# Fitting an antibody to a helical site on a DUF4364 protein

How can a binder cover hydrophobic side chains while accommodating the charges beside them? This mostly helical site on a DUF4364 domain-containing protein from Bacillota mixes leucine, methionine and aromatic rings with many acidic residues, which are costly to bury without a polar partner.

Target sequence: MEQNQLTLYKLMILYLIGKVDFPLSNSQVSEFIIEKGYTNYFNVQRAFHELEEEEMLRIKTIRNMSHYSLTEEGKEAIDMFEYQIPNSIKEDIDQFLDEKEYELRKETDLEADFFPAKRDEYTVHLSIKEKDSLLLELNLNVVSREQAVHICDHWNQMHSEIYSTLIQKLLFDDPQS

Starting antibody Fv: VH: EVQLVESGGGLIQPGGSLRLSCAASGFTIRRSWMSWVRQAPGKGLEWVSVIHAGDFYSYADSVKGRFTISRDNSKNTLYLQMSSLRAEDTAVYYCARIGRTPKGYWGQGTMVTVSS VL: DIQMTQSPFTLSASVGDRVTITCRASQSISKYLNWYQQKPGKAPKLLIYAATSLQSGVPSRFSGSESGTDFTLTISSLQPEDFATYYCQQVGNLPWTFGQGTKVEIK

Predicted starting complex, target first:
């Protein structure tokens, strides 16, 4: 039945997203489901849309890409209805995550993007997450696109040192007391 | 004030069909765990079905394939479509908000009698 | 399916007695066990949820406890209004299931 199929795709999305402790993009989830041949792009997007409308997914848009985690409602739904997912499908999802979780996490743990602000100004947005905790979020104003691109390009290399420096300065900068 | 009001019960012959309604007020059923629970005369409580947000639903084995739970969010109303009714379906049918974090909302029940 | 074995089926007691009703789950249900009270001709009333949490408006003489898959409802000092039938319900896994009920009668 068509409704039962859509419900299954929604459960698969909730299960996959709920198995990791970091947000997943639409493309990360959709590409898996389509590559395994369970359904097509249209049906996956319809399932995502309905889960969003029911507030089962928390949505964050980064660099024009939607990223998803479960709301408390979504967590309760998948915990209760997981048994309706065929075991073969759960095994496919579990194997996918066993093989790809590190690569998927790298794509989402560090964020660097920029967007126009005022005339000839750009806001650079940088963040570091560790598991489900936001460790650092910065917004920097720069005066050229080239500066914004440069900062974003260096973020992957420099984020750990920057975070460590900020913590050292702010937590231990003045040893009085 | 929260209210759940069931309607649509009655006397029906075996093999017949009946649709129960549960009008909810004081809360929105859209995001609620809504169930049907029945009680045959002189017997215990039996959970029948649940529906939740995202149209996730489940049925007791005794009614699978014969009963359909649904809701109309615009009317804030829960439904139970019953078909292929049997004598053992004779019961008071309650609409309830129950689950892991229950609110304890129950309707007054509506009686369904399946008899020749 | 998770079976809930409730005991006793019938209990005779006097006002002031300590009453204990037990339910055993056939599998782990975590803390997801509710207790209800039902009087004749009425809908059930929620007493305890999450095994031990007292519902708002329920007298403190009612309490719940758990140990593994064993769950207990206790009425510390039975009152005249407590003569009723009591049900446990597991809500850990679908299908949700009730115990068979315990009728508490006047001795």
């Amino acid at each position: 039945m068509e409704q039962n199929q859509l419900t299954l795709y929604k459960l698969m999305i909730l299960y996959l997203i709920g198995k990791v402790d970091f947000p997943l993009s639409n493309s990360q989830v959709s590409e898996f489901i389509i590559e395994k041949g369970y359904t097509n792009y249209f049906n996956v997007q319809r399932a995502f849309h309905e889960l969003e409308e029911e507030e089962m997914l928390r949505i964050k848009t980064i660099r024009n890409m939607s990223h998803y985690s479960l709301t408390e409602e979504g967590k309760e739904a998948i915990d209760m209805f997981e048994y309706q997912i065929p075991n073969s499908i759960k095994e496919d999802i579990d194997q996918f995550l066993d093989e790809k979780e590190y690569e998927l996490r790298k794509e989402t743990d560090l964020e660097a993007d920029f967007f126009p602000a005022k005339r000839d100004e750009y806001t650079v947005h940088l963040s570091i997450k560790e598991k489900d905790s936001l460790l650092l979020e910065l917004n920097l104003n720069v005066v050229s696109r080239e500066q914004a691109v440069h900062i974003c390009d260096h973020w992957n290399q420099m984020h750990s040192e920057i975070y460590s420096t900020l913590i050292q300065k702010l937590l231990f900068d003045d040893p009085q007391s | 004030e929260v209210q759940l009001v069931e309607s649509g019960g009655g006397l029906i012959q075996p093999g017949g069909s009946l649709r129960l309604s549960c009008a909810a007020s004081g809360f929105t059923i859209r995001r609620s765990w809504m169930s049907w629970v029945r009680q045959a005369p002189g017997k215990g409580l039996e959970w029948v079905s649940v529906i939740h947000a995202g149209d996730f639903y489940s049925y007791a084995d005794s009614v699978k394939g014969r009963f359909t739970i649904s809701r109309d969010n615009s009317k804030n109303t829960l439904y139970l479509q019953m078909s292929s009714l049997r004598a053992e379906d004779t019961a008071v049918y309650y609409c309830a908000r129950i689950g892991r974090t229950p609110k304890g909302y129950w309707g007054q029940g509506t009686m369904v009698t399946v008899s020749s | 399916d998770i079976q809930m074995t409730q005991s006793p089926f019938t209990l005779s007691a006097s006002v002031g007695d300590r009453v204990t009703i037990t339910c055993r789950a056939s599998q782990s249900i975590s803390k997801y066990l509710n207790w209800y009270q039902q009087k004749p001709g009425k809908a059930p009333k929620l007493l305890i949820y999450a095994a031990t949490s007292l519902q708002s408006g329920v007298p403190s003489r009612f309490s719940g406890s758990e140990s593994g898959t064993d769950f207990t409802l206790t009425i510390s000092s039975l009152q005249p209004e407590d003569f009723a039938t009591y049900y446990c319900q597991q809500v850990g896994n679908l299908p949700w299931t009730f115990g068979q009920g315990t009728k508490v009668e006047i001795k």

All structures and binding changes here are computed, not measured in a laboratory. H: and L: mark the antibody's heavy and light chains, each numbered sequentially, and unprefixed residues belong to the target. Each variant is made from the running best, initially the starting Fv.

## H:R100->K

Does this variant gain or lose affinity compared with the running best?

Prediction: It loses affinity. In CDR-H3, both arginine and lysine form a salt bridge with D79 and rest against M80, so the contacts do not explain the loss. Arginine stays.

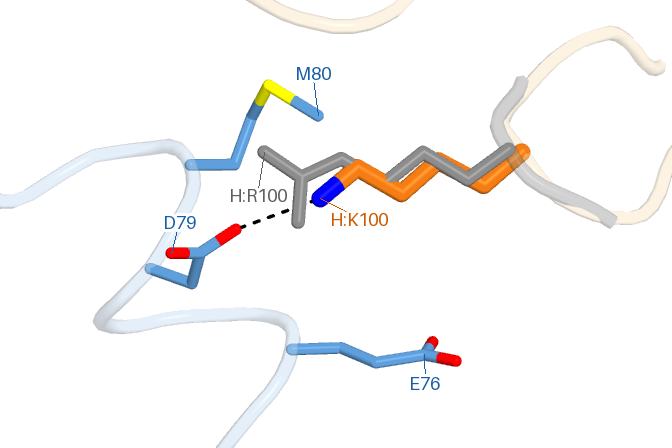
H:R100->K near E76, D79 and M80, with the old side chain gray, the new one orange and target residues blue. Here and below, any dashes link polar atoms that lie close in one sampled model; the text goes by what most predictions agree on, which may be fewer bonds.

## H:R30->N + H:V50->L

Would one anticipate weaker binding from this pair?

Prediction: No, comparable binding is anticipated. Asparagine in CDR-H1 gives up arginine's salt bridge with E54 and hydrogen bond to the E53 backbone. In CDR-H2, leucine packs against F81, which valine only grazes, and H:W33 gains a hydrogen bond to E73. Gains may offset losses; neither swap is kept.

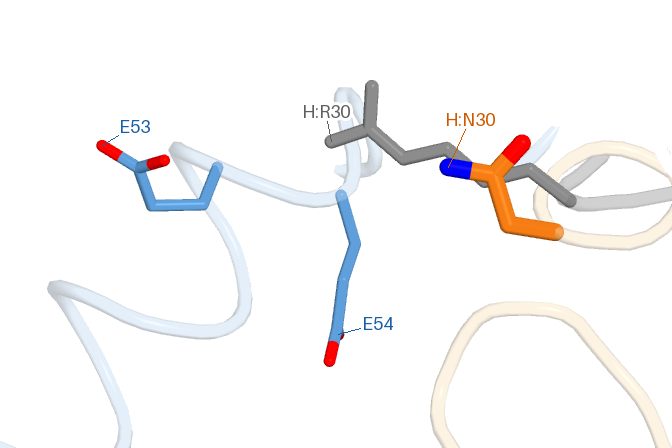
H:R30->N beside E53 and E54.

## H:R100->Y

Does this swap disrupt association with the target?

Prediction: Yes, association is weakened. Tyrosine lies against E76 and M80, but a hydrogen bond replaces the salt bridge to D79. Lost charge may matter, though the lysine result suggests that arginine's broad guanidinium group offers more than charge alone. Arginine stays.

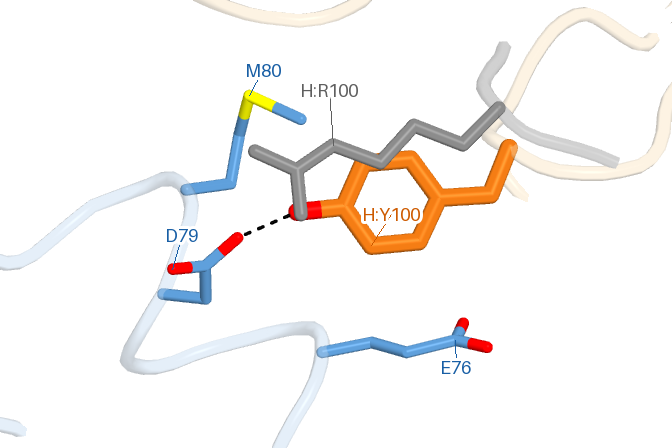
H:R100->Y with E76, D79 and M80.

## H:G54->P

Is affinity gained or lost with proline here?

Prediction: Affinity is lost. This CDR-H2 glycine hydrogen-bonds to K10 through its backbone. Proline contacts E54 and M56 but loses that bond, perhaps because its ring constrains the loop. The swap is dropped.

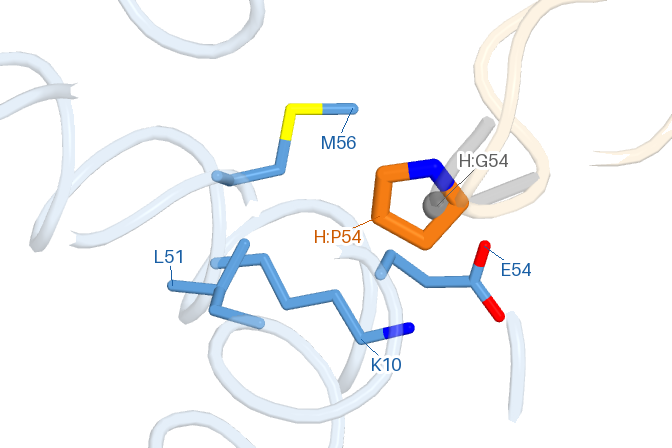
H:G54->P among K10, L51, E54 and M56.

## H:D55->V + H:F56->Y

Would one expect this variant to bind less well than the running best?

Prediction: Yes, far weaker binding is expected. In CDR-H2, H:D55 only brushes Q3 and T7, whereas H:F56 nestles among T7, K10, L11, L14, M56, A77 and F81. That largely nonpolar pocket may not tolerate tyrosine's hydroxyl. However, the variant cannot be placed reliably on the target, and neither swap is tested alone. Both are discarded.

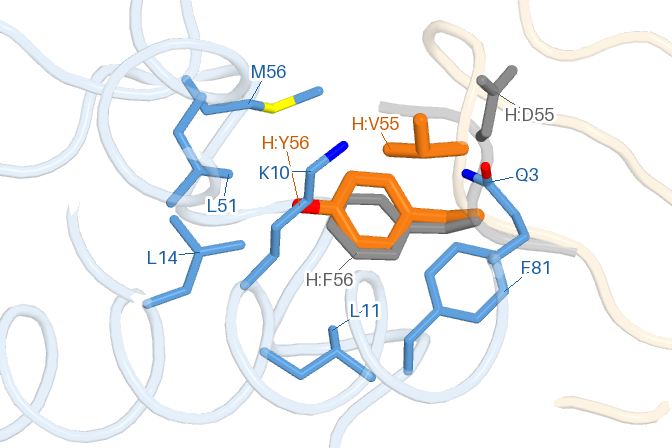
H:D55->V + H:F56->Y with Q3, K10, L11, L14, L51, M56 and F81.

## H:A53->N

Does asparagine here disrupt association?

Prediction: No, association is essentially unaffected. The CDR-H2 alanine scarcely reaches E54 and M56, while asparagine packs against both and hydrogen-bonds to the E54 backbone. The cost of stripping water from its amide may cancel the benefit. Alanine stays.

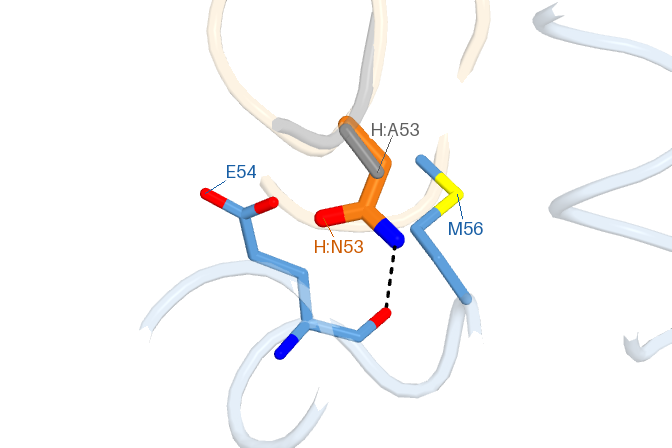
H:A53->N beside E54 and M56.

## H:R31->K + H:G54->A

Does this pair raise or lower affinity?

Prediction: It raises affinity. Lysine in CDR-H1 preserves the salt bridge to E55, with less packing than arginine. Alanine keeps the backbone bond to K10 and adds contact with E54. Elsewhere, H:R30 loses its bond to the E53 backbone and H:F56 its packing against M56.

Alanine's methyl may fill a gap or steady the loop, but the two swaps' effects cannot be separated. This variant becomes the running best.

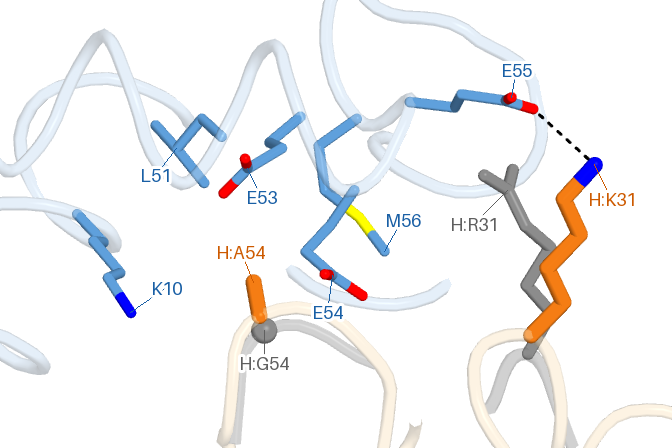
H:R31->K + H:G54->A with K10, L51, E53, E54, E55 and M56.

## H:S58->G + L:L94->S

Would one anticipate weaker binding with these smaller residues?

Prediction: Yes, weaker binding is anticipated. Glycine removes a CDR-H2 hydrogen bond to Y83. Serine in CDR-L3 retains leucine's contacts with M80 and Y83 but loses F81, and H:R100 no longer packs against M80. New contacts from H:R30 and H:A53 to E54, and from H:V50 to F81, apparently fail to compensate. Either swap could be responsible, and neither is kept.

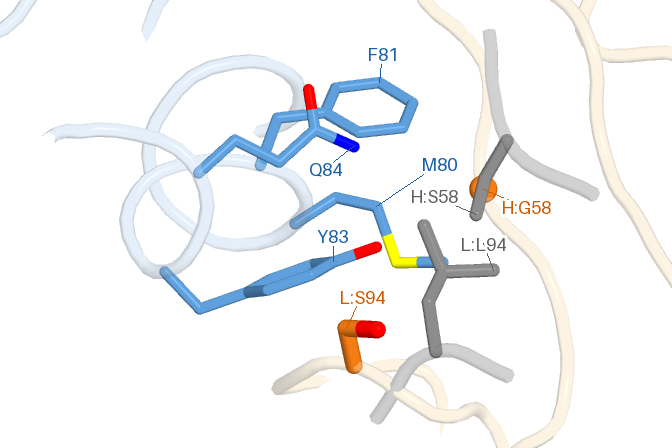
H:S58->G + L:L94->S near M80, F81, Y83 and Q84.

## H:H52->A

Does this swap disrupt the antibody's association with the target?

Prediction: No, association is promoted. In the running best, this CDR-H2 histidine lies against M56 and F81; alanine retains only F81. Meanwhile, H:R30 gains salt bridges with E53 and E54, and H:K31 settles against E55. Removing a bulky, polar ring may let the neighboring loop seat better. The swap joins the running best.

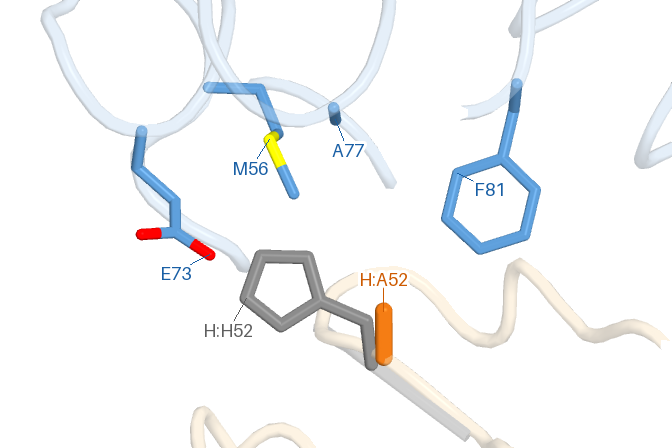
H:H52->A among M56, E73, A77 and F81.

## L:G92->A

Does this variant gain or lose affinity?

Prediction: Neither; affinity is conserved. Glycine and alanine both merely skim M80 from CDR-L3, so the methyl appears to add little. Glycine stays.

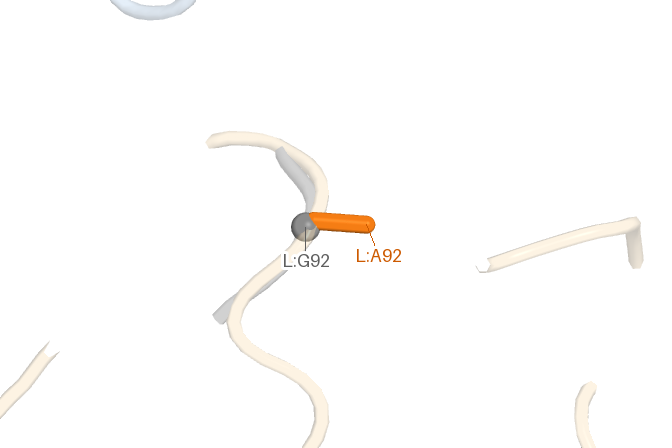
L:G92->A, with no target residue close enough to draw.

## H:G104->N + L:G92->A

Would one expect this combination to bind less well?

Prediction: No, similar binding is expected. Neither glycine nor asparagine at H:104 in CDR-H3 makes lasting contact with the target, and L:A92 again only skims M80. The running best is unchanged.

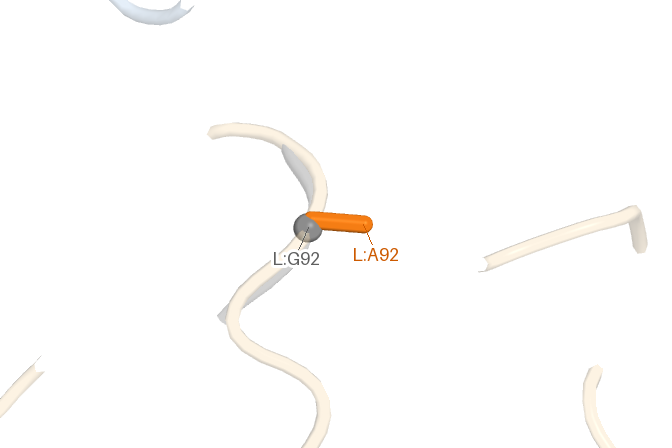
The L:G92->A swap of this pair, with no target residue near enough to show.

## H:W33->L

Does leucine here disrupt association?

Prediction: Yes, association is weakened. The CDR-H1 tryptophan hydrogen-bonds to E73 and spreads across E76, A77, M80 and F81. Leucine retains only M80, and H:R100 loses its own M80 packing. The indole's breadth and hydrogen-bond donor probably suit this mixed surface. Tryptophan stays.

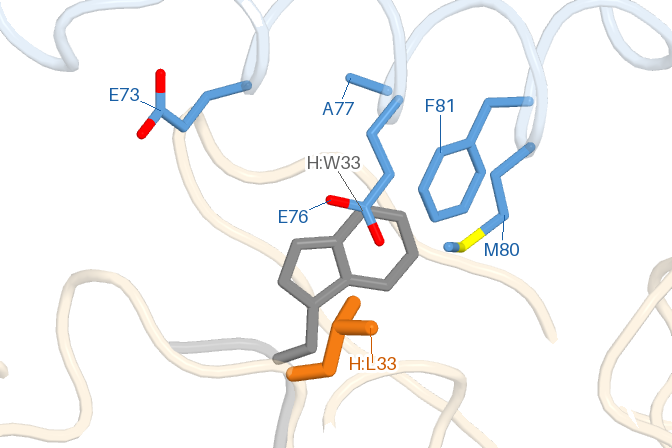
H:W33->L with E73, E76, A77, M80 and F81.

## H:W33->S + H:A54->Y

Is affinity gained or lost with this pair?

Prediction: Much affinity is lost. No dependable bound arrangement emerges, so the new contacts are unknown. Serine is probably too small to replace tryptophan's packing, while tyrosine may crowd the spot where alanine meets K10, E54 and M56. Their shares of the loss are unresolved, and both are dropped.

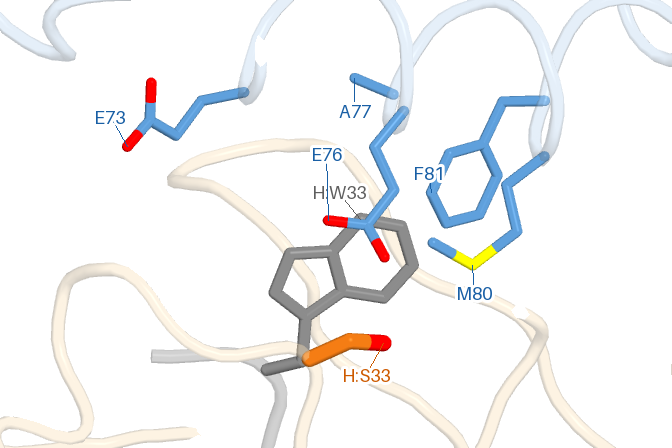
H:W33->S with E73, E76, A77, M80 and F81.

## L:L94->W

Would one anticipate weaker binding with tryptophan here?

Prediction: Yes, weaker binding is anticipated. Tryptophan keeps leucine's contacts with M80, F81 and Y83 and adds a hydrogen bond to the M80 backbone, while H:R100 gains contact with E76. These additions do not explain the loss, though the larger ring might strain the fit. Leucine stays.

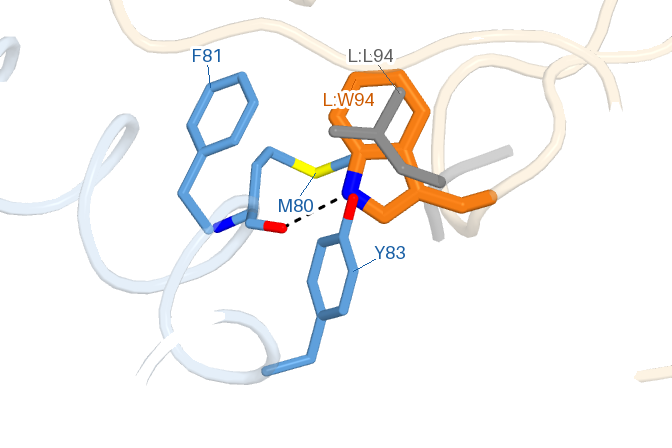
L:L94->W beside M80, F81 and Y83.

## H:R30->H

Does this swap disrupt association?

Prediction: No, association is about the same. Histidine gives up the salt bridges to E53 and E54 and only grazes E54, while the H:A54 backbone gains a hydrogen bond to E54. As with asparagine earlier, the lost bridging may be worth little or be offset. Arginine stays.

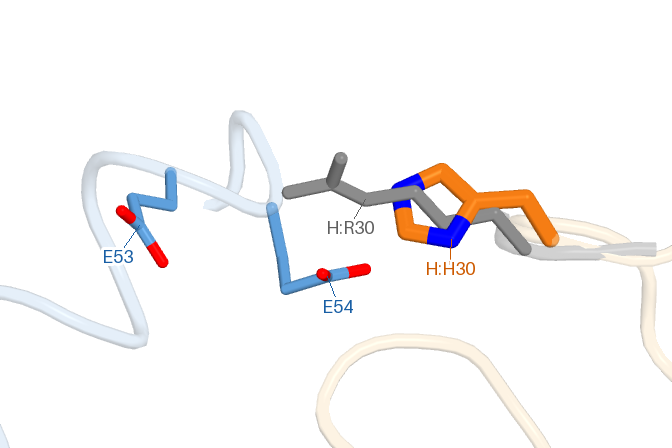
H:R30->H near E53 and E54.

## The resulting design

The overall best carries H:R31->K + H:H52->A + H:G54->A and is predicted to bind far better than the starting Fv, with a confidently modelled interface.

Final sequence: VH: EVQLVESGGGLIQPGGSLRLSCAASGFTIRKSWMSWVRQAPGKGLEWVSVIAAADFYSYADSVKGRFTISRDNSKNTLYLQMSSLRAEDTAVYYCARIGRTPKGYWGQGTMVTVSS VL: DIQMTQSPFTLSASVGDRVTITCRASQSISKYLNWYQQKPGKAPKLLIYAATSLQSGVPSRFSGSESGTDFTLTISSLQPEDFATYYCQQVGNLPWTFGQGTKVEIK

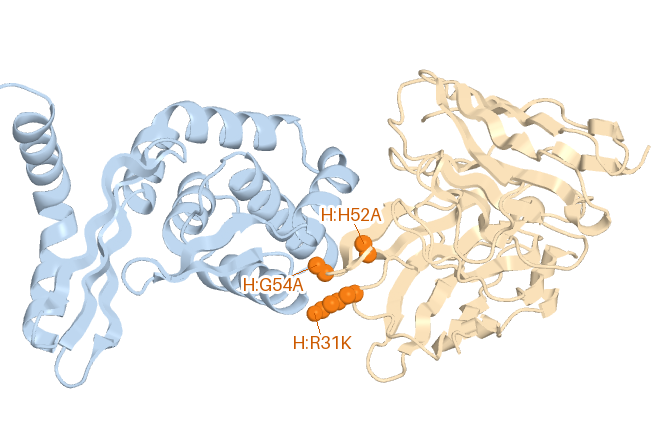
The whole final complex, with the target pale blue, the antibody pale orange and side chains that differ from the start as orange spheres.

## What this target wants from a binder

The predictions favor a nonpolar core: phenylalanine at H:56 in the leucine-lined pocket, tryptophan at H:33 across M80 and F81, and leucine at L:94 against M80, F81 and Y83. L:W96 also covers M80, while H:S58 and the H:Y57 backbone hydrogen-bond to Y83 and Q84, respectively, though their individual importance is untested.

Along the acidic rim, the predictions favor arginine at H:100 facing D79 over lysine or tyrosine. H:K31 pairs with E55, while the charge at H:30 appears replaceable. In CDR-H2, they favor alanine at H:52 and a small residue at H:54 that preserves the backbone bond to K10.

The predictions argue against shrinking H:W33, placing proline at H:54 or enlarging L:L94 to tryptophan. On the weaker evidence of paired swaps, they also discourage a hydroxyl on H:F56, a bulky ring at H:54, and trimming H:S58 and L:L94 together.